The starting design is an antibody Fv modelled against a gamma-glutamylcyclotransferase AIG2-like domain-containing protein from Paenibacillaceae.

Target sequence: MIRAVHVFVYGSLLPGECNHGIAAPWVLDARPGEVRGRLVDCGAWPALVRGEDALAGRVRGMWLTVRPEALAALDELEDFIGPESPNEYERIWVRDASGQPLEGWAYVWPDARGLPYMTETYWPDRQNKR

Starting design: VH: QVQLQESGPGLVKPSETLSLTCTVSGFSVSILNYHWVRQAPGKGLEWLGVIFGAAKAEYNTPFTSRLTISVDTSKNQFSLKLSSVTAADTAVYYCARQRGRAPYHWGQGTLVTVSS VL: EIVLTQSPDFQSVTPKEKVTITCRASQSVRLILHWYQQKPDQSPKLLIKHASTLESGIPSRFSGSGSGTDFTLTINSLEAEDAATYYCQQYSSAPLTFGQGTKLEIK

Predicted starting complex, target first:
Amino acid sequence: MIRAVHVFVYGSLLPGECNHGIAAPWVLDARPGEVRGRLVDCGAWPALVRGEDALAGRVRGMWLTVRPEALAALDELEDFIGPESPNEYERIWVRDASGQPLEGWAYVWPDARGLPYMTETYWPDRQNKR
Amino acid sequence: QVQLQESGPGLVKPSETLSLTCTVSGFSVSILNYHWVRQAPGKGLEWLGVIFGAAKAEYNTPFTSRLTISVDTSKNQFSLKLSSVTAADTAVYYCARQRGRAPYHWGQGTLVTVSS
Amino acid sequence: EIVLTQSPDFQSVTPKEKVTITCRASQSVRLILHWYQQKPDQSPKLLIKHASTLESGIPSRFSGSGSGTDFTLTINSLEAEDAATYYCQQYSSAPLTFGQGTKLEIK
Repeated sequence: MIRAVHVFVYGSLLPGECNHGIAAPWVLDARPGEVRGRLVDCGAWPALVRGEDALAGRVRGMWLTVRPEALAALDELEDFIGPESPNEYERIWVRDASGQPLEGWAYVWPDARGLPYMTETYWPDRQNKR
Repeated sequence: QVQLQESGPGLVKPSETLSLTCTVSGFSVSILNYHWVRQAPGKGLEWLGVIFGAAKAEYNTPFTSRLTISVDTSKNQFSLKLSSVTAADTAVYYCARQRGRAPYHWGQGTLVTVSS
Repeated sequence: EIVLTQSPDFQSVTPKEKVTITCRASQSVRLILHWYQQKPDQSPKLLIKHASTLESGIPSRFSGSGSGTDFTLTINSLEAEDAATYYCQQYSSAPLTFGQGTKLEIK
């Protein structure tokens, strides 16, 4: 019996991006998906924002099915210490927005922190010269 | 507790290869991102590069032709090799483990002197 | 490459004074700006992450502010133990870069 959780990834953890190797040893399955929210461009990484002003948007990414041990590494990558702690990203439970019966963890910002939202809804599209 | 310890020769001759190892305790070296940073005597911090999850390395631009960062998972170590050294490579070399967007857990540093 | 320029390079300060150190980035680093303290013969220690968030265990006399290109580290009532060199750091884009450092000494 293999214990597994789902993690929605949308930035540097996507397959082909620089941090995917951190999750890869624990990945059991990967499939495309969407969640509600908008992206903020943090430079080399994005942030998914799910505050009230962003929830009408949709962000494309991948659902990774991972062994639970992966969460400790991802928490440290995203600087999620725990509830009510000085976190960079918050780890929250989200549902797929494309009609799939998928839900699980994602790392998000609670608000845009004064930065403008991206027009792109898929982080890799930032490289297509728009 | 996470501990990082740099080791290697303290003296290297010009034109040779500087080789250092960082031994990681408390965490698997293959799990997160690990950095090399150096500091010439009396000078500031200079980032050399990073290895992502024991797989892919990225190097600061001046070092792309001379620097290799690698991992030995059986010993829980990662290493730096810097070829063709000169006196300008004399520095304290630090290894560090990333948390968030920053090197966070640092070794104590090791001085490497490049001299004839 | 994003260049971080700190000011001042050096400051001689009296205990209890308010000390302000600035860091200017050559292009926007958003909020991805961290501050480190390094005491002589020690490795750097993270003080402030993400421009303004105090790291666990750091005294409340330290604070950070700014976004984009202009950032400030403030020590609101200097203690003797705060004599050190301070660095700003960004990783908004590769390569990771540090400011040149600001050395604080006690008079």

With each chain numbered sequentially, heavy Leu32 rests against the target's helical residues Ile22, Glu76 and Leu77. In CDR-H3, heavy Arg97, Arg99 and Arg101 form salt bridges with target Glu76, Asp79 and Glu88, respectively. The light chain covers target loops around Cys42, Pro86 and Arg113. All structures and outcomes here are computed predictions, and none has been confirmed by experiment.

## Round 1: CDR-H1

Heavy L32I underperforms in silico. Isoleucine still meets target Glu76 and Leu77 but loses Ile22, and heavy Gly100 loses its backbone hydrogen bond to Leu77. Branching nearer the backbone may fit this patch poorly.

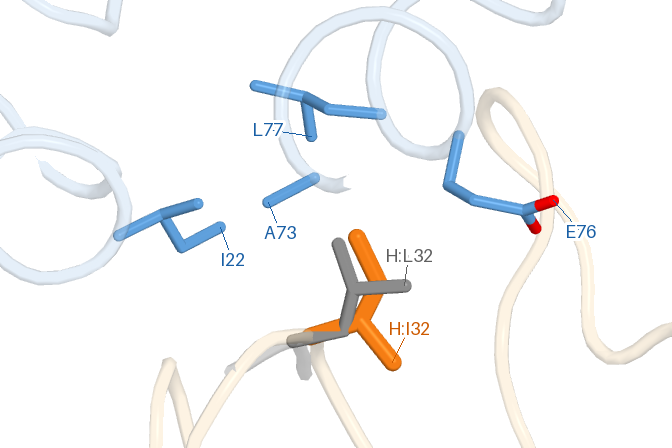
Heavy L32I, with the old side chain gray, the new one orange, and target Ile22, Glu76 and Leu77 blue. Dashes in these pictures mark polar contacts in a single prediction; the description keeps to bonds found in a majority of the models.

## Round 2: CDR-L1

Light R30V leaves predicted affinity about the same, so the baseline stays. Valine gives up arginine's salt bridge and hydrogen bond to target Asp41, keeping only Leu115. Light Ile32 picks up target Cys42, which may compensate.

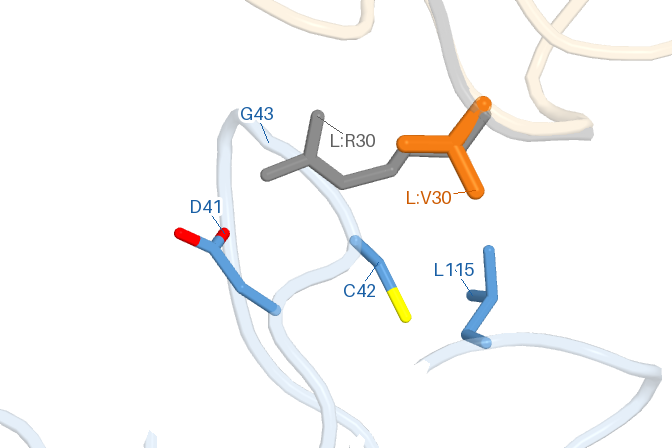
Light R30V beside target Asp41, Cys42 and Leu115.

## Round 3: CDR-H2 and CDR-H3

Heavy F52Y + Q98D is far less likely to bind, by the model. Heavy Phe52 lies against target Cys18 in the baseline, and heavy Gln98 grazes target Glu76. The variant cannot be placed reliably. Aspartate might repel Glu76, but tyrosine's added hydroxyl could also be responsible.

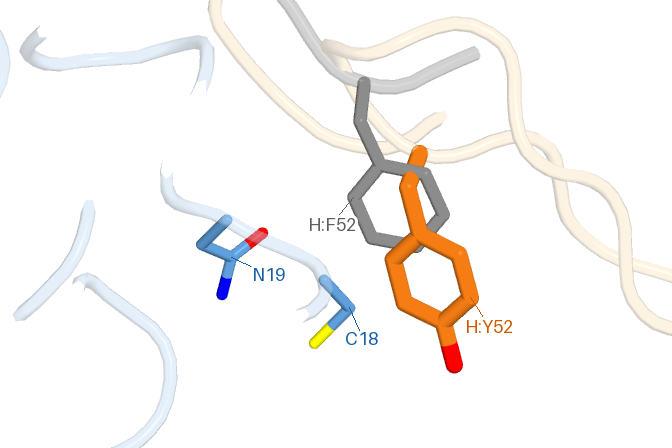
Heavy F52Y near target Cys18 and Asn19.

## Round 4: CDR-H3

Predicted affinity is much lower with heavy R99N. Arginine lies along target Glu76 and pairs with Asp79, whereas the variant has no dependable placement. Short, neutral asparagine probably lacks the reach and charge for this acidic patch.

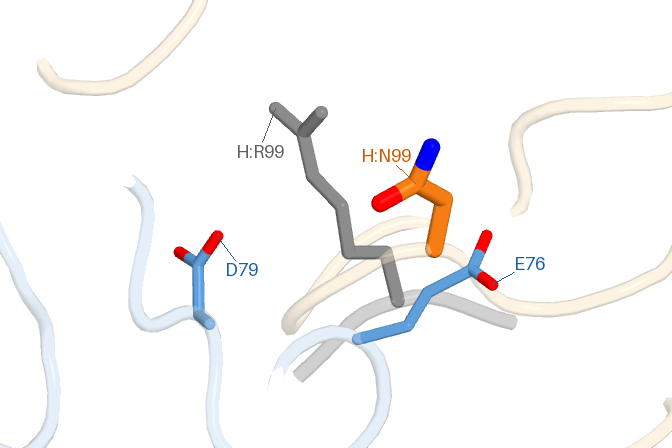
Heavy R99N facing target Glu76 and Asp79.

## Round 5: CDR-L2

Light T53L is predicted to stabilize the complex and becomes the baseline. Threonine rests on target Pro86, while leucine only brushes Asn87 in this model, so the contacts do not explain the gain.

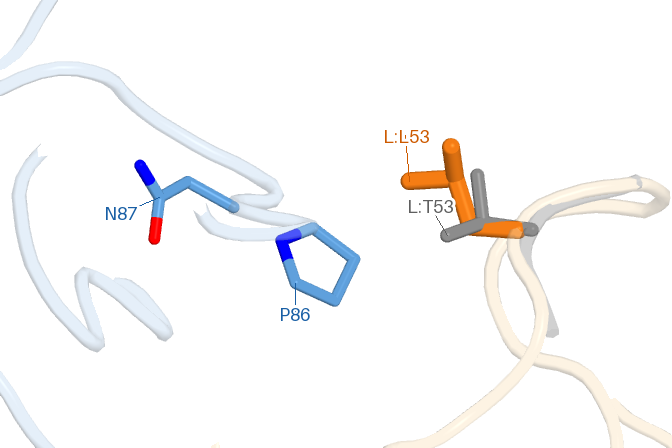
Light T53L next to target Pro86 and Asn87.

## Round 6: CDR-H3

Heavy G100K + R101F underperforms badly in silico. In the baseline, the glycine backbone hydrogen-bonds to those of target Glu76 and Leu77, and the arginine leans on Trp45. No trustworthy arrangement emerges for the variant. Lysine may crowd that close backbone approach, though neither mutation is tested alone.

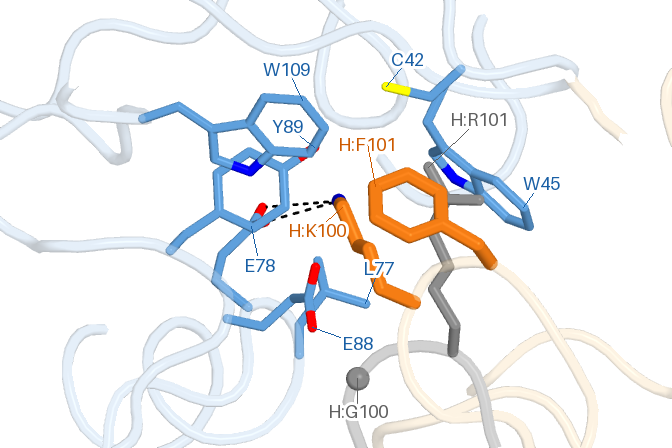
Heavy G100K + R101F among target Trp45, Leu77, Glu78 and Glu88.

## Round 7: CDR-H3 and CDR-L1

Heavy R97Y + light L31W is predicted to destabilize the complex severely. Tyrosine cannot reproduce arginine's salt bridge to target Glu76, and tryptophan adds bulk where leucine meets Arg113. Either could explain why the model cannot seat this variant with confidence.

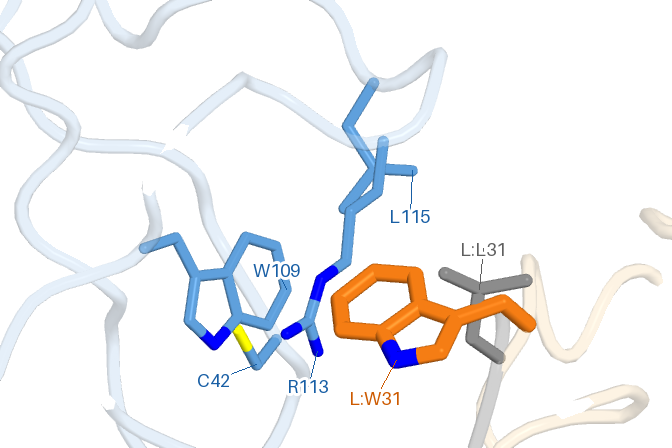
Light L31W near target Trp109, Arg113 and Leu115.

## Round 8: CDR-H3 and CDR-L1

With heavy R101I + light R30I, predicted affinity drops sharply. The replaced arginines contact target Trp45 and Asp41, respectively, and the new interface is uncertain. Since similarly branched valine is tolerated at light 30, the heavy mutation is the likelier cause.

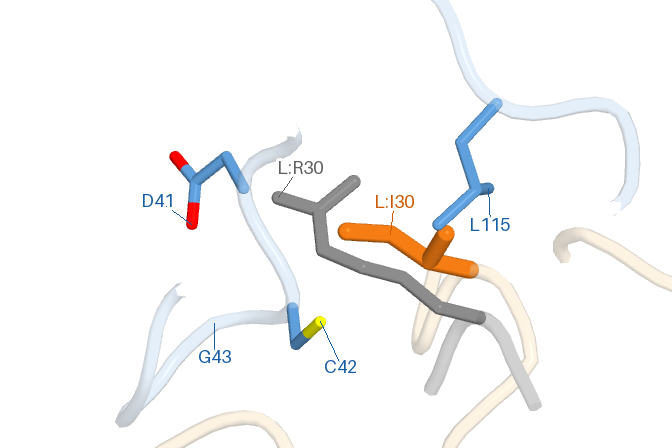
Light R30I beside target Asp41, Cys42 and Leu115.

## Round 9: CDR-H1 and CDR-L1

Heavy N33H + light L31I outperforms the baseline in silico, and both mutations carry forward. Histidine preserves the hydrogen bond to target Asn19. Isoleucine keeps leucine's contact with target Arg113 and adds Trp109 and Leu115, while light His50 also reaches Trp109. Broader nonpolar packing may help, but neither mutation can be credited alone.

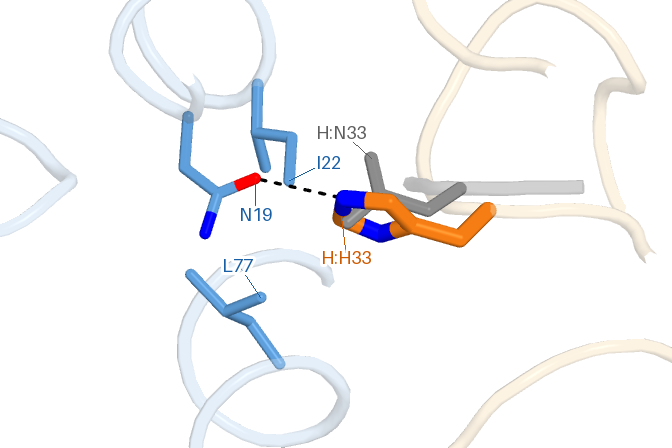
Heavy N33H with target Asn19, Ile22 and Leu77.

## Round 10: CDR-H1 and CDR-L1

Heavy I31V + light I31F makes binding much less likely, by the model. The heavy isoleucine touches target Trp26, and the light one nestles among Trp109, Arg113 and Leu115. The variant has no reliable fit, perhaps because valine falls short or phenylalanine is too bulky.

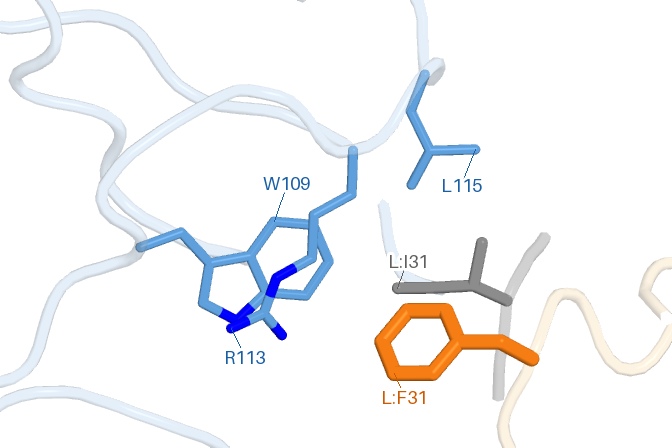
Light I31F among target Trp109, Arg113 and Leu115.

## Round 11: CDR-L2

Predicted affinity is far lower for light L53D + L54W. In the current baseline, light Leu53 covers target Pro86 and Asn87, and light Leu54 skims Pro86. The variant's position is unresolved. A charge against proline's nonpolar ring could be costly, as could the large tryptophan.

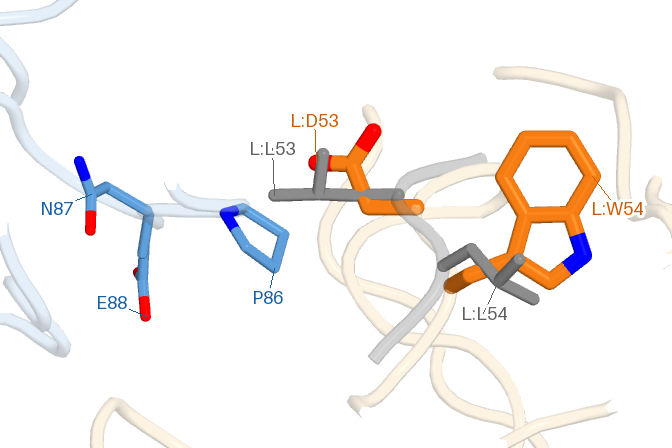
Light L53D + L54W by target Pro86, Asn87 and Glu88.

## Round 12: CDR-H2 and CDR-L1

Heavy F52H + light R30K roughly matches the baseline in silico and is not kept. Histidine loses phenylalanine's contact with target Cys18, while lysine retains arginine's salt bridge and hydrogen bond to Asp41. Heavy Arg99 gains target Ile81 and heavy His105 hydrogen-bonds to Glu76, possibly offsetting the loss.

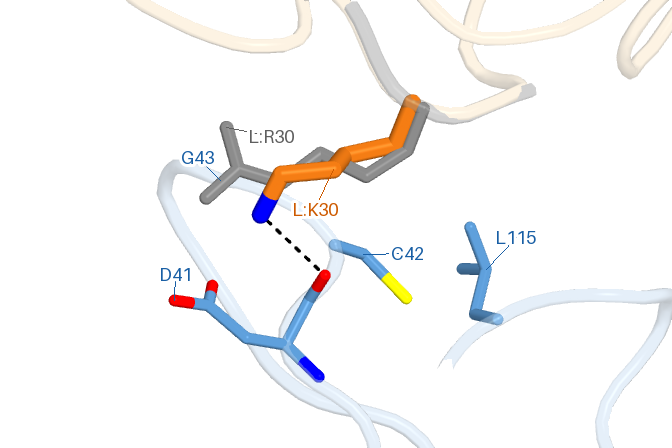
Light R30K beside target Asp41, Cys42 and Leu115.

## Round 13: CDR-H3

Heavy R99H is predicted to destabilize the complex greatly. The baseline arginine now forms salt bridges with both target Glu76 and Asp79. Histidine, shorter and mostly uncharged, presumably cannot, and no convincing binding geometry appears.

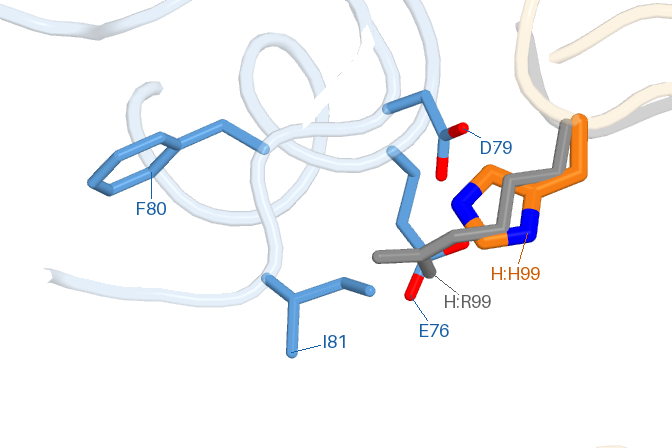
Heavy R99H facing target Glu76, Asp79 and Ile81.

## Round 14: CDR-H3 and CDR-L2

Heavy R99N + light L54K underperforms by a wide margin in silico. The arginine's pairing with target Glu76 and Asp79 is removed, along with leucine's faint touch on Pro86, and the resulting placement is doubtful. Round 4 suggests that R99N is enough to explain this.

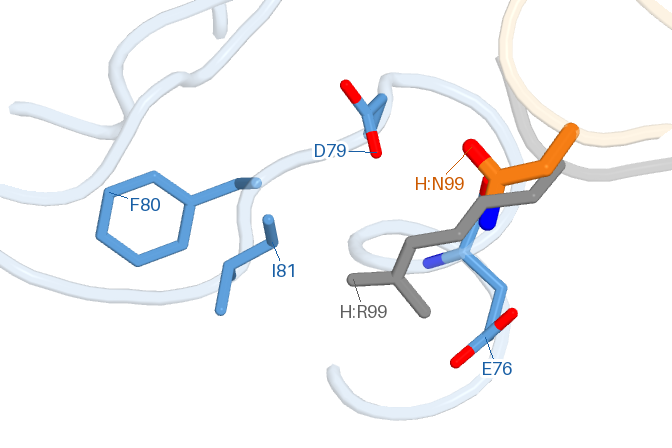
Heavy R99N, overlaid on the earlier design's pose, near target Glu76 and Asp79.

## Round 15: CDR-H1 and CDR-L1

By the model, heavy L32H + light R30N is far less likely to bind. Leucine's contacts around target Ile22 and Leu77 and arginine's around Asp41 give way to an ill-defined interface. Light 30 tolerates other changes, so polar histidine on a greasy patch is the stronger suspect.

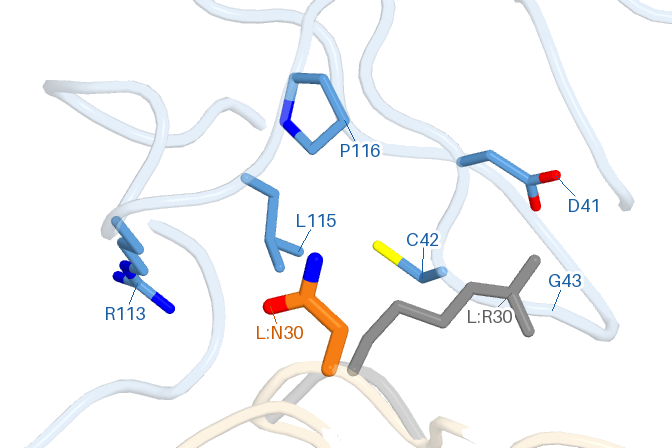
Light R30N, overlaid on the earlier design's pose, near target Asp41, Cys42 and Leu115.

## Round 16: CDR-H1 and CDR-L3

Predicted affinity is higher with heavy L32M + light S92I, which becomes the baseline. Flexible methionine keeps target Ile22, Glu76 and Leu77. Isoleucine trades serine's hydrogen bonds to the target backbone at Cys42 and Ala44 for packing against Cys42.

Elsewhere, heavy Phe52 moves from target Cys18 to Gly21 and Ile22, heavy Arg101 exchanges a hydrogen bond with Glu88 for one to Leu77's backbone, and light Arg30 leaves Cys42. Better nonpolar fit is plausible, though the mutations' shares are unknown.

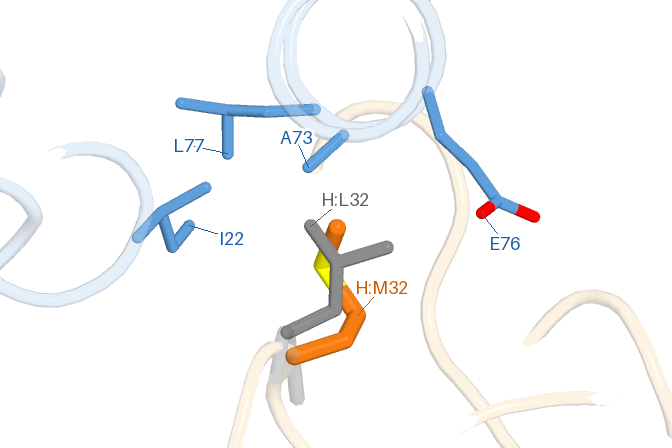
Heavy L32M against target Ile22, Glu76 and Leu77.

## Round 17: CDR-H3

Heavy R99Y strongly underperforms in silico. Arginine spans target Glu76, Asp79 and Ile81, but tyrosine keeps only Glu76 and forfeits the Asp79 salt bridge. The antibody shifts, with heavy Met32 losing target Ile22 and heavy Phe52 losing Gly21 and Ile22. The arginine seems to help set the whole orientation.

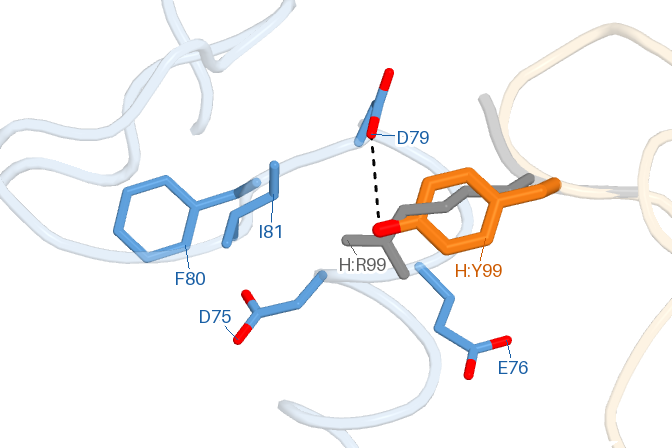
Heavy R99Y facing target Glu76, Asp79 and Ile81.

## The design and its target

The best design combines heavy L32M + N33H with light L31I + T53L + S92I. Its interface is confidently modelled, and its predicted affinity is far higher than at the start.

Final design: VH: QVQLQESGPGLVKPSETLSLTCTVSGFSVSIMHYHWVRQAPGKGLEWLGVIFGAAKAEYNTPFTSRLTISVDTSKNQFSLKLSSVTAADTAVYYCARQRGRAPYHWGQGTLVTVSS VL: EIVLTQSPDFQSVTPKEKVTITCRASQSVRIILHWYQQKPDQSPKLLIKHASLLESGIPSRFSGSGSGTDFTLTINSLEAEDAATYYCQQYISAPLTFGQGTKLEIK

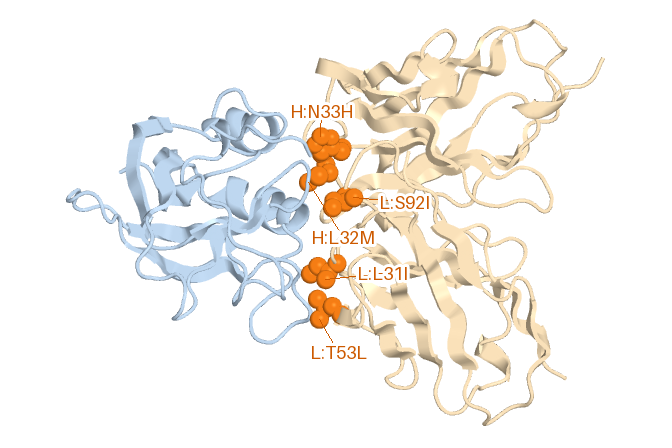
The final complex, with the target pale blue, the binder pale orange and the changed side chains as orange spheres.

The predictions favor a positively charged CDR-H3 against the target's acidic stretch from Glu76 to Asp79. Heavy Arg99 is the clearest case, since asparagine, histidine and tyrosine each fare far worse. Heavy Arg97, Gly100 and Arg101 also look worth preserving, although that evidence comes from paired mutations.

Around this center, the model prefers nonpolar side chains of suitable shape: methionine or leucine at heavy 32 against target Ile22 and Leu77, leucine at light 53 over Pro86, and isoleucine at light 31 and 92 by Arg113 and Cys42. Heavy 33 suits a hydrogen-bonding partner for target Asn19, while light 30 can give up its salt bridge at little predicted cost.

The predictions argue against removing CDR-H3's arginines or putting isoleucine at heavy 32. Less certainly, they disfavor aromatics at light 31, histidine at heavy 32, and acids at heavy 98 or light 53.